# Side-chain swaps in a minibinder against a bacterial polyketide cyclase / dehydrase and lipid transport protein

The target is a bacterial protein of the polyketide cyclase / dehydrase and lipid transport family.

Target sequence: MSRWIESAVRIDAPAHRVWEILLDTARYPDWNPFLRRVEGELRPGMRLNVEVDLPRLGPQRFRPTVLAVLPERELRWLGRLRLPGVFDGEHRFRLEENGEGRMRFLQDGCFQGILVVPLWRRLAPAIREGFERMNRALKVRAEAGG

Starting binder sequence: MNIRVYRRGGDLWIVLKFKDSEDAEELAEFLRRIAEDDDDDLVMEVEVERNDGSDEAFLIIRLYRRR

A model of the two together, with the target as the first chain:
Amino acid sequence: MSRWIESAVRIDAPAHRVWEILLDTARYPDWNPFLRRVEGELRPGMRLNVEVDLPRLGPQRFRPTVLAVLPERELRWLGRLRLPGVFDGEHRFRLEENGEGRMRFLQDGCFQGILVVPLWRRLAPAIREGFERMNRALKVRAEAGG
Amino acid sequence: MNIRVYRRGGDLWIVLKFKDSEDAEELAEFLRRIAEDDDDDLVMEVEVERNDGSDEAFLIIRLYRRR
Repeated sequence: MSRWIESAVRIDAPAHRVWEILLDTARYPDWNPFLRRVEGELRPGMRLNVEVDLPRLGPQRFRPTVLAVLPERELRWLGRLRLPGVFDGEHRFRLEENGEGRMRFLQDGCFQGILVVPLWRRLAPAIREGFERMNRALKVRAEAGG
Repeated sequence: MNIRVYRRGGDLWIVLKFKDSEDAEELAEFLRRIAEDDDDDLVMEVEVERNDGSDEAFLIIRLYRRR
């Protein structure tokens, strides 16, 4: 069965501003403490080179395939740790504007593979903290650039 | 098949075959960092096996619970 990490943060900035920051992957090393590097074309079917820095566990590199790029709404990719079926993660970024003028950024992941269940107790806190570090950094950047 | 899973003596063994030993070593390093976390009774032992003159490698993972 799948294992999930879900996270969200409120951002006092328009969706188009947050989206521009998300798509500007060349600048990720400047602000993103979790996704340290994202290289490649953000278009469905394309492979990226990504370096993630997991709190306490250190850097990991992988090559996800882009699944969706829905302007100002959703970016989604599927990554595999070295080999398919070992630790596979679908990573999703979403922007939600509600009728109350609030912008929410959601970051979640769905993980599957032979190592997911046995290691989950140790991996989940690091992944969640990584998501939350990125969420806070994105909030700061989007609100400061106003 | 690049993944084999079996039980032996109550332990779970996972063997991953890599075409590139550097990939095996990088994953092994990551798993060893996870193994250093001892908040629970899970023990994970990680070994990389390769022959001289070959780029191929096996990453061997043994999982068991402390008594």

Every structure and every effect on binding described here is a computational prediction, not a measurement.

## Trial 1: A35->Q

Binder A35, at the end of the helix, hydrogen-bonds through its backbone to target R122. With A35->Q, the binder's predicted hold on the target loosens, and the starting design remains the parent.

Q35 has no steady target contact, and binder I34 and D37 also lose their backbone bonds to R122. New contacts, including a hydrogen bond from binder R33 to the backbone of target P59, do not compensate. The longer side chain probably shifts the helix end away from the geometry that holds R122.

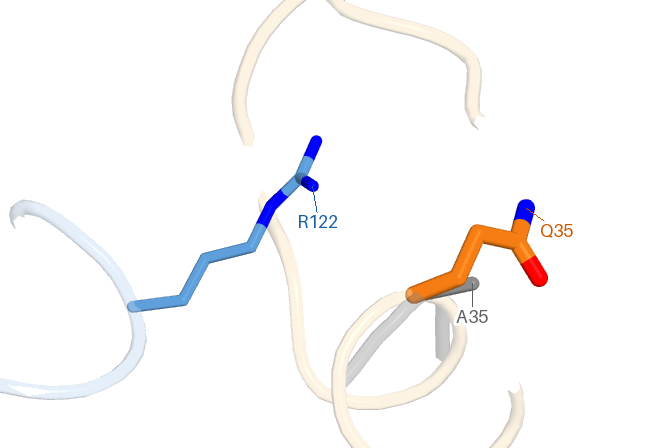
A35->Q beside target R122, with the old side chain in gray, the new one in orange and the target in blue. These views use one predicted model apiece and draw its polar contacts as dashes; the text counts only contacts that most of the models share.

## Trial 2: I3->Q/D23->K

Binder I3, in the first strand, packs against target G85 and V86, while D23 in the binder's helix only grazes target R82. After I3->Q/D23->K, the binder is predicted to bind about as before, and neither swap is kept.

Q3 rests against target I114 instead, and K23 still just brushes R82. Both positions seem tolerant, although opposing effects could be cancelling.

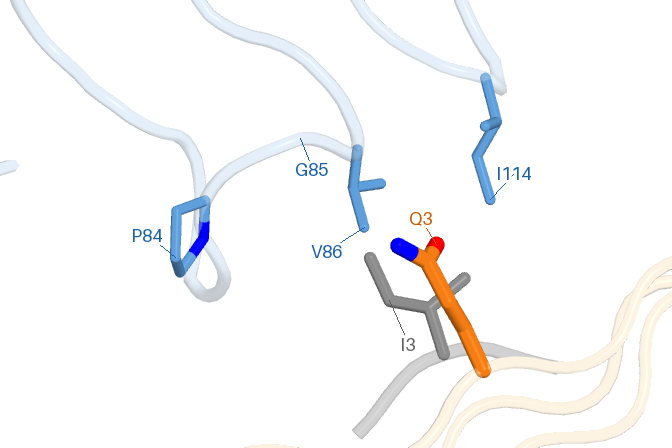
I3->Q with target P84, G85, V86 and I114.

## Trial 3: L42->P

Binder L42, in the third strand, makes a backbone hydrogen bond to target R122. As far as predicted binding goes, L42->P is detrimental, so the parent stays.

P42 keeps that bond, and binder L31 gains contact with target L119. However, binder A35 and D37 lose their backbone bonds to R122, and D37 stops packing against it. Proline restricts the backbone and may distort the preceding loop that wraps this arginine.

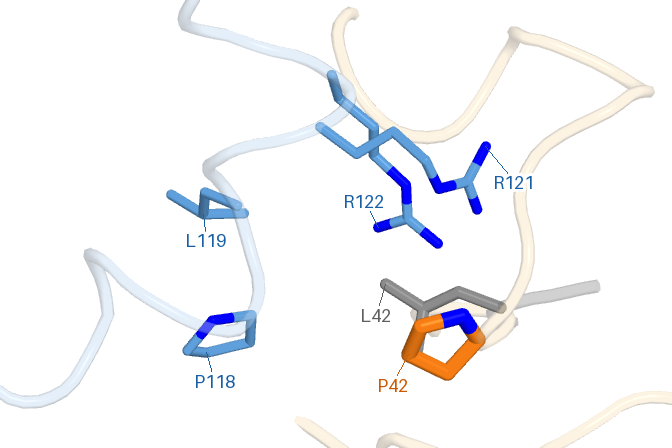
L42->P with target P118, L119, R121 and R122.

## Trial 4: F30->Y

Binder F30, in the helix, sits among target L54, L57, Q60 and L81. Carrying F30->Y, the binder forms a modelled interaction weaker than the parent's, and the swap is dropped.

Y30 still touches L57 and Q60 but loses L54 and L81. The added hydroxyl is probably costly to bury among leucines, so the ring settles less fully into the pocket.

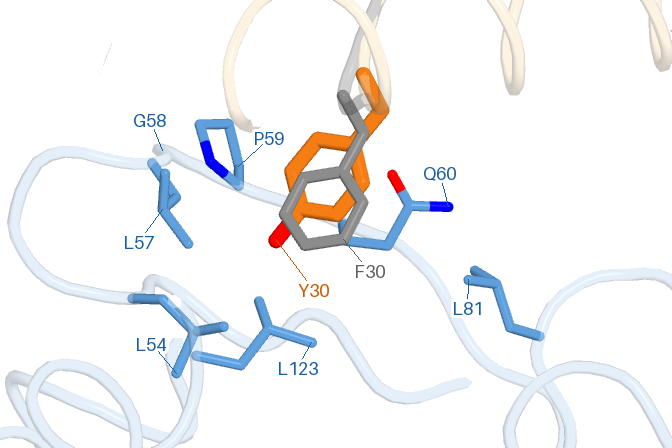
F30->Y amid target residues including L54, L57, Q60 and L81.

## Trial 5: E26->K/I34->E

In the binder's helix, E26 forms salt bridges with target R61 and R82. Binder I34 packs against target L57, L119, R122 and L123, and its backbone bonds to R122. The E26->K/I34->E variant's predicted engagement with the target fades sharply, and the parent stands.

No reliable bound arrangement emerges, so new contacts cannot be read. Lysine would face two arginines, and glutamate would put a charge among leucines. Either could hurt, and this trial cannot separate them.

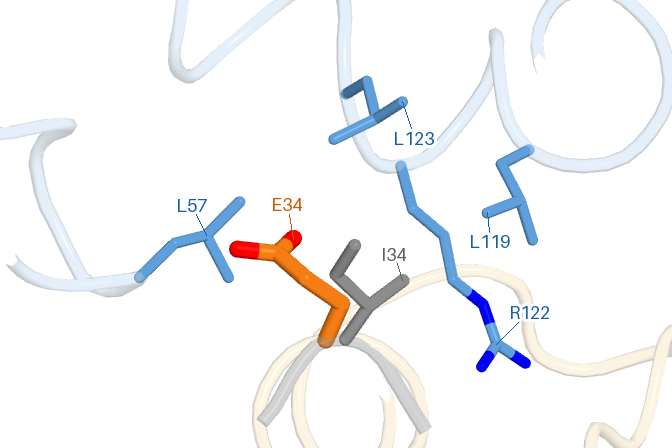
I34->E laid onto the parent's pose, with target L57, L119, R122 and L123.

## Trial 6: I34->S

Binder I34, which contacts target L57, L119, R122 and L123, now changes alone. With I34->S, the binder's computed hold loosens greatly, and the swap is discarded.

S34 keeps its contact and backbone bond with R122 but reaches none of the leucines. Binder F30 trades target L81 for L123, and binder A35 and D37 lose their backbone bonds to R122. Isoleucine's nonpolar bulk apparently both fills the leucine patch and seats the helix. This suggests that losing I34 could account for much of trial 5.

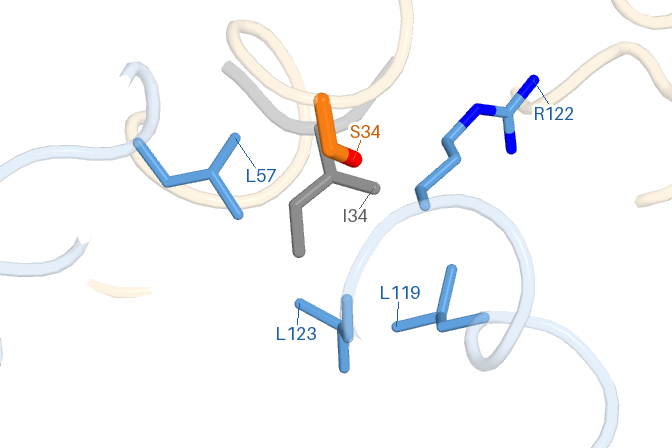
I34->S with target L57, L119, R122 and L123.

## Trial 7: K17->R/D39->E

Binder K17, in the second strand, only brushes target L83. Binder D39, in the loop after the helix, is similarly marginal against target R121. After K17->R/D39->E, the binder is predicted to bind tighter, and this variant becomes the parent.

R17 remains at the fringe of L83, while E39 lightly touches target R121 and R122. These contacts do little to explain the gain. Glutamate's extra reach may bring its charge nearer the arginines, but neither swap can be credited alone.

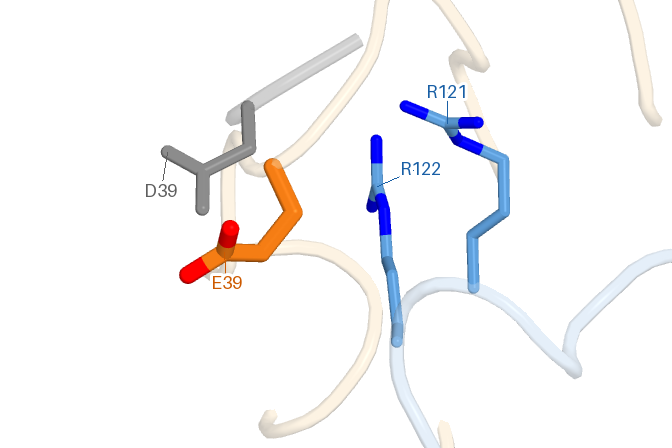
D39->E with target R121 and R122.

## Trial 8: L27->M

In the new parent, helix residue L27 lies against target L81 and R82. For predicted binding, L27->M is neutral, and it is not carried forward.

M27 keeps both contacts and extends to target V86, while binder D40 loses its salt bridge with target R121. Methionine seems to do much the same nonpolar job as leucine, with any added packing perhaps offset by the lost bridge.

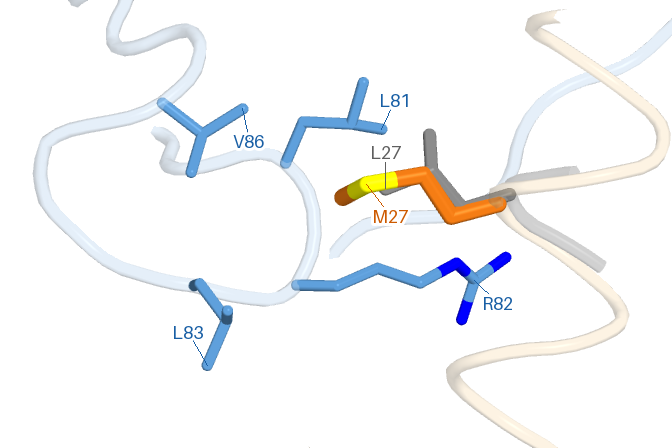
L27->M with target L81, R82, L83 and V86.

## Trial 9: R33->K/D55->N

Binder R33, in the helix, hydrogen-bonds to the backbone of target L57. Binder D55 lies in a loop with no lasting target contact. Carrying R33->K/D55->N, the binder forms a predicted interaction that roughly matches the parent's, so the parent is retained.

K33 only skims target L57 and P59, and N55 stays out of the interface. The lost hydrogen bond may be worth little, as is common where water can replace a polar partner.

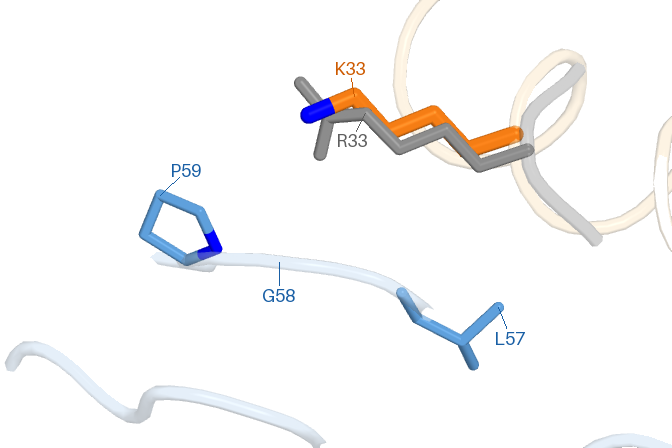
R33->K with target L57, G58 and P59.

## Trial 10: M44->L

Binder M44, in the third strand, rests on target L119. The M44->L variant's modelled engagement remains steady, and the parent keeps methionine.

L44 scarcely reaches L119. Binder L31 loses contact with target L115, while binder L42 gains packing against target R122. These small rearrangements may balance, suggesting that methionine's full reach is dispensable.

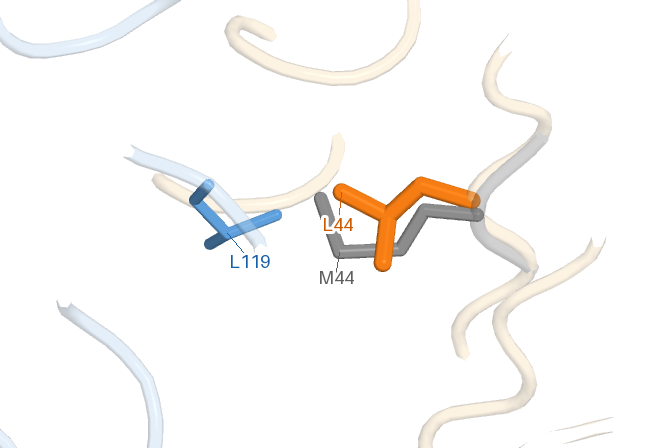
M44->L beside target L119.

## Trial 11: E26->L

Binder E26 pairs with the charges of target R61 and R82 and also packs against R82. With E26->L, the binder's predicted hold is essentially unchanged, and the parent stays.

L26 loses both salt bridges but still lies along R82. Exposed salt bridges often yield little net benefit because their charges must shed water, so packing alone may serve as well here. This points further toward I34->E as the main problem in trial 5, although lysine at binder position 26 is not tested alone.

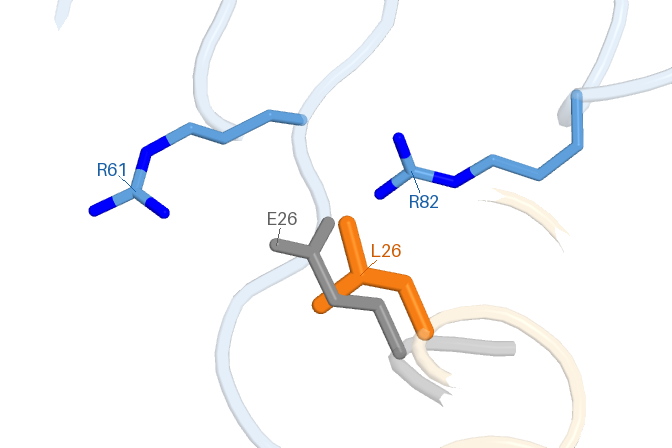
E26->L with target R61 and R82.

## Trial 12: I14->R

Binder I14, in the second strand, makes only glancing contact with target I114 and L115 in the parent. After I14->R, the binder is expected to bind more loosely, and the swap is dropped.

R14 packs against I114 and hydrogen-bonds to its backbone, so the contacts alone do not explain the loss. A bulky charged group beside this nonpolar patch may cost more than the new bond returns.

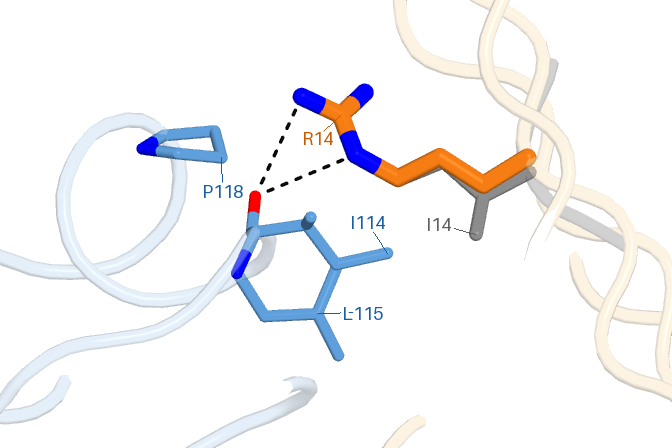
I14->R with target I114, L115 and P118.

## Trial 13: E26->H/L27->A

Binder E26 bridges to target R61 and R82, and its helix neighbor L27 packs against target L81 and R82. As far as computed binding goes, E26->H/L27->A is neutral, and neither swap is kept.

H26 packs against and hydrogen-bonds to R82, while A27 retains L81. Binder E29 takes up a salt bridge with R61, and binder L16 gains target L83. Binder F30 exchanges target L54 for F62, and binder I34 loses target L57. The interface seems to absorb the pair by redistributing contacts.

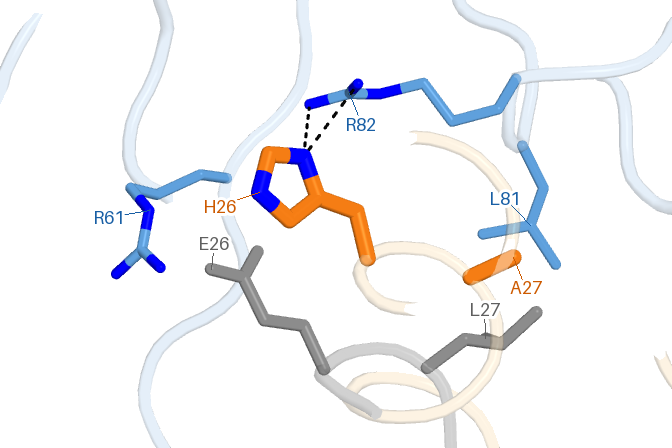
E26->H/L27->A with target R61, L81 and R82.

## Trial 14: R33->K

Binder R33, which bonds to the backbone of target L57, is now swapped alone. Carrying R33->K, the binder forms a modelled interaction on a par with the parent's, and arginine stays.

K33 merely brushes L57. Binder D23 loses its packing against target R82, and binder D37 loses a salt bridge with target R56. Together with trial 9, this suggests that the R33 hydrogen bond contributes little.

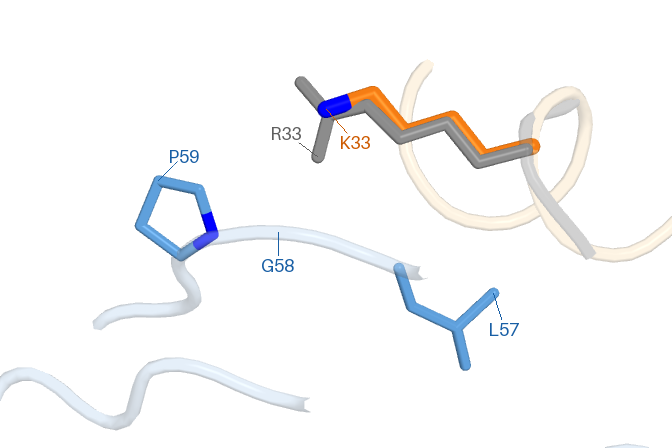
R33->K beside target L57, G58 and P59.

## Trial 15: F30->V

In the parent, binder F30 nestles against target L54, Q60 and L81. The F30->V variant's predicted engagement fades, and the parent is retained.

V30 keeps only Q60. Binder F18 and E26 stop packing against target R82, and binder R33 loses its bond to target L57. Valine is probably too short to fill the pocket. Like tyrosine, it loses both L54 and L81, which suggests that the site needs a side chain both large and nonpolar.

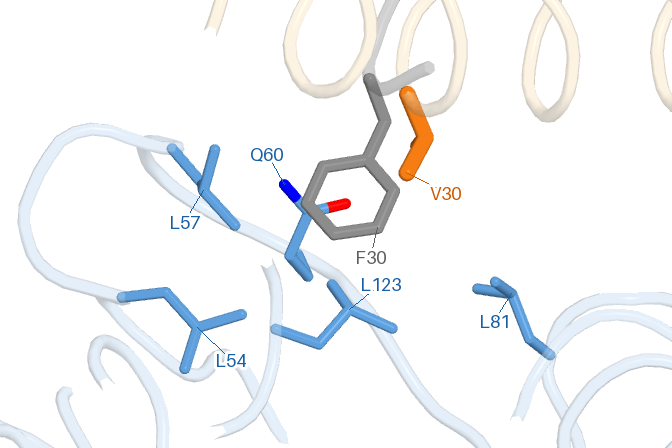
F30->V with target L54, L57, Q60, L81 and L123.

## Trial 16: D37->L

Binder D37, in the loop after the helix, forms a salt bridge with target R56. It also packs against target R122 and bonds to it through the backbone. With D37->L, the binder's predicted hold tightens, and the variant becomes the parent.

L37 preserves both interactions with R122 and adds packing against target L57. Binder E39 takes over the R56 salt bridge and now packs against R122. Leucine probably extends the nonpolar surface beside binder I34 while a neighbor supplies the charge. The benefit may therefore depend on the earlier D39->E, though L37 is not tested without it.

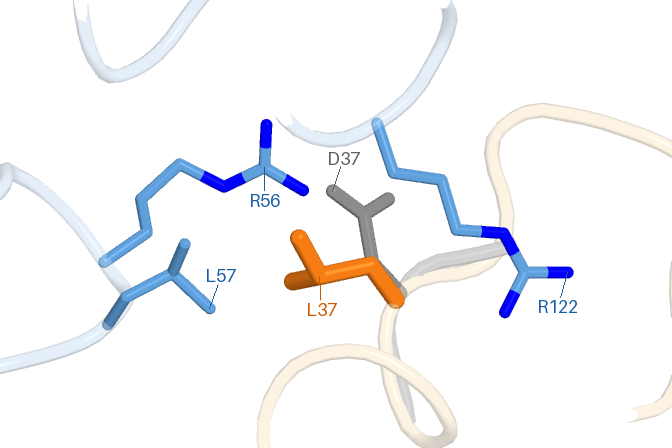
D37->L with target R56, L57 and R122.

## The final design

The best design overall carries K17->R/D37->L/D39->E, from trials 7 and 16. It is predicted to bind better than the starting design, and its interface is modelled with confidence.

Final binder sequence: MNIRVYRRGGDLWIVLRFKDSEDAEELAEFLRRIAELDEDDLVMEVEVERNDGSDEAFLIIRLYRRR

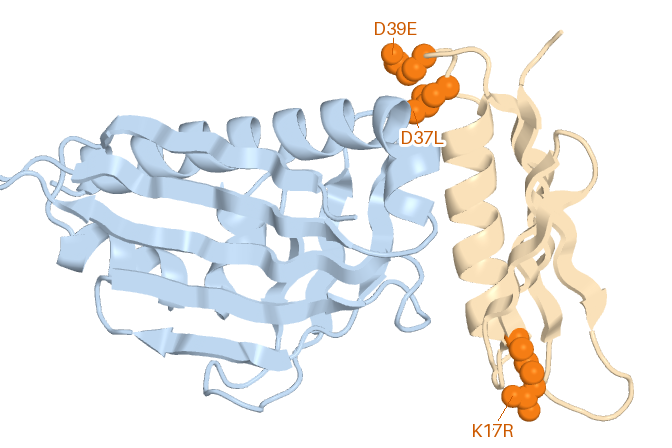
The whole final complex, with the target in pale blue, the binder in pale orange and the K17->R/D37->L/D39->E side chains as orange spheres.

## What this target wants from a binder

The predictions favor an interface carried by nonpolar side chains at binder positions 30 and 34. Phenylalanine at 30 suits the pocket formed by target L54, L57, Q60 and L81, and isoleucine at 34 covers target L57, L119 and L123. Leucine at binder position 37 extends that surface.

They also favor a helix end and loop that surround target R122 with backbone hydrogen bonds, here from binder positions 34, 35, 37, 40 and 42. Acidic side chains at binder positions 39 and 40 complement target R56 and R122, although the benefit of E39 is not separated from that of binder R17.

Binder positions 3, 23, 26, 27, 33, 44 and 55 accept at least some substitutions, and neither the E26 salt bridges nor the R33 hydrogen bond appears essential. The predictions argue against a small polar or charged residue at binder position 34, a hydroxyl or a shorter side chain at 30, and arginine at 14 beside target I114 and L115. They also disfavor glutamine at binder position 35 and proline at 42, both of which disturb the backbone's modelled grip on target R122.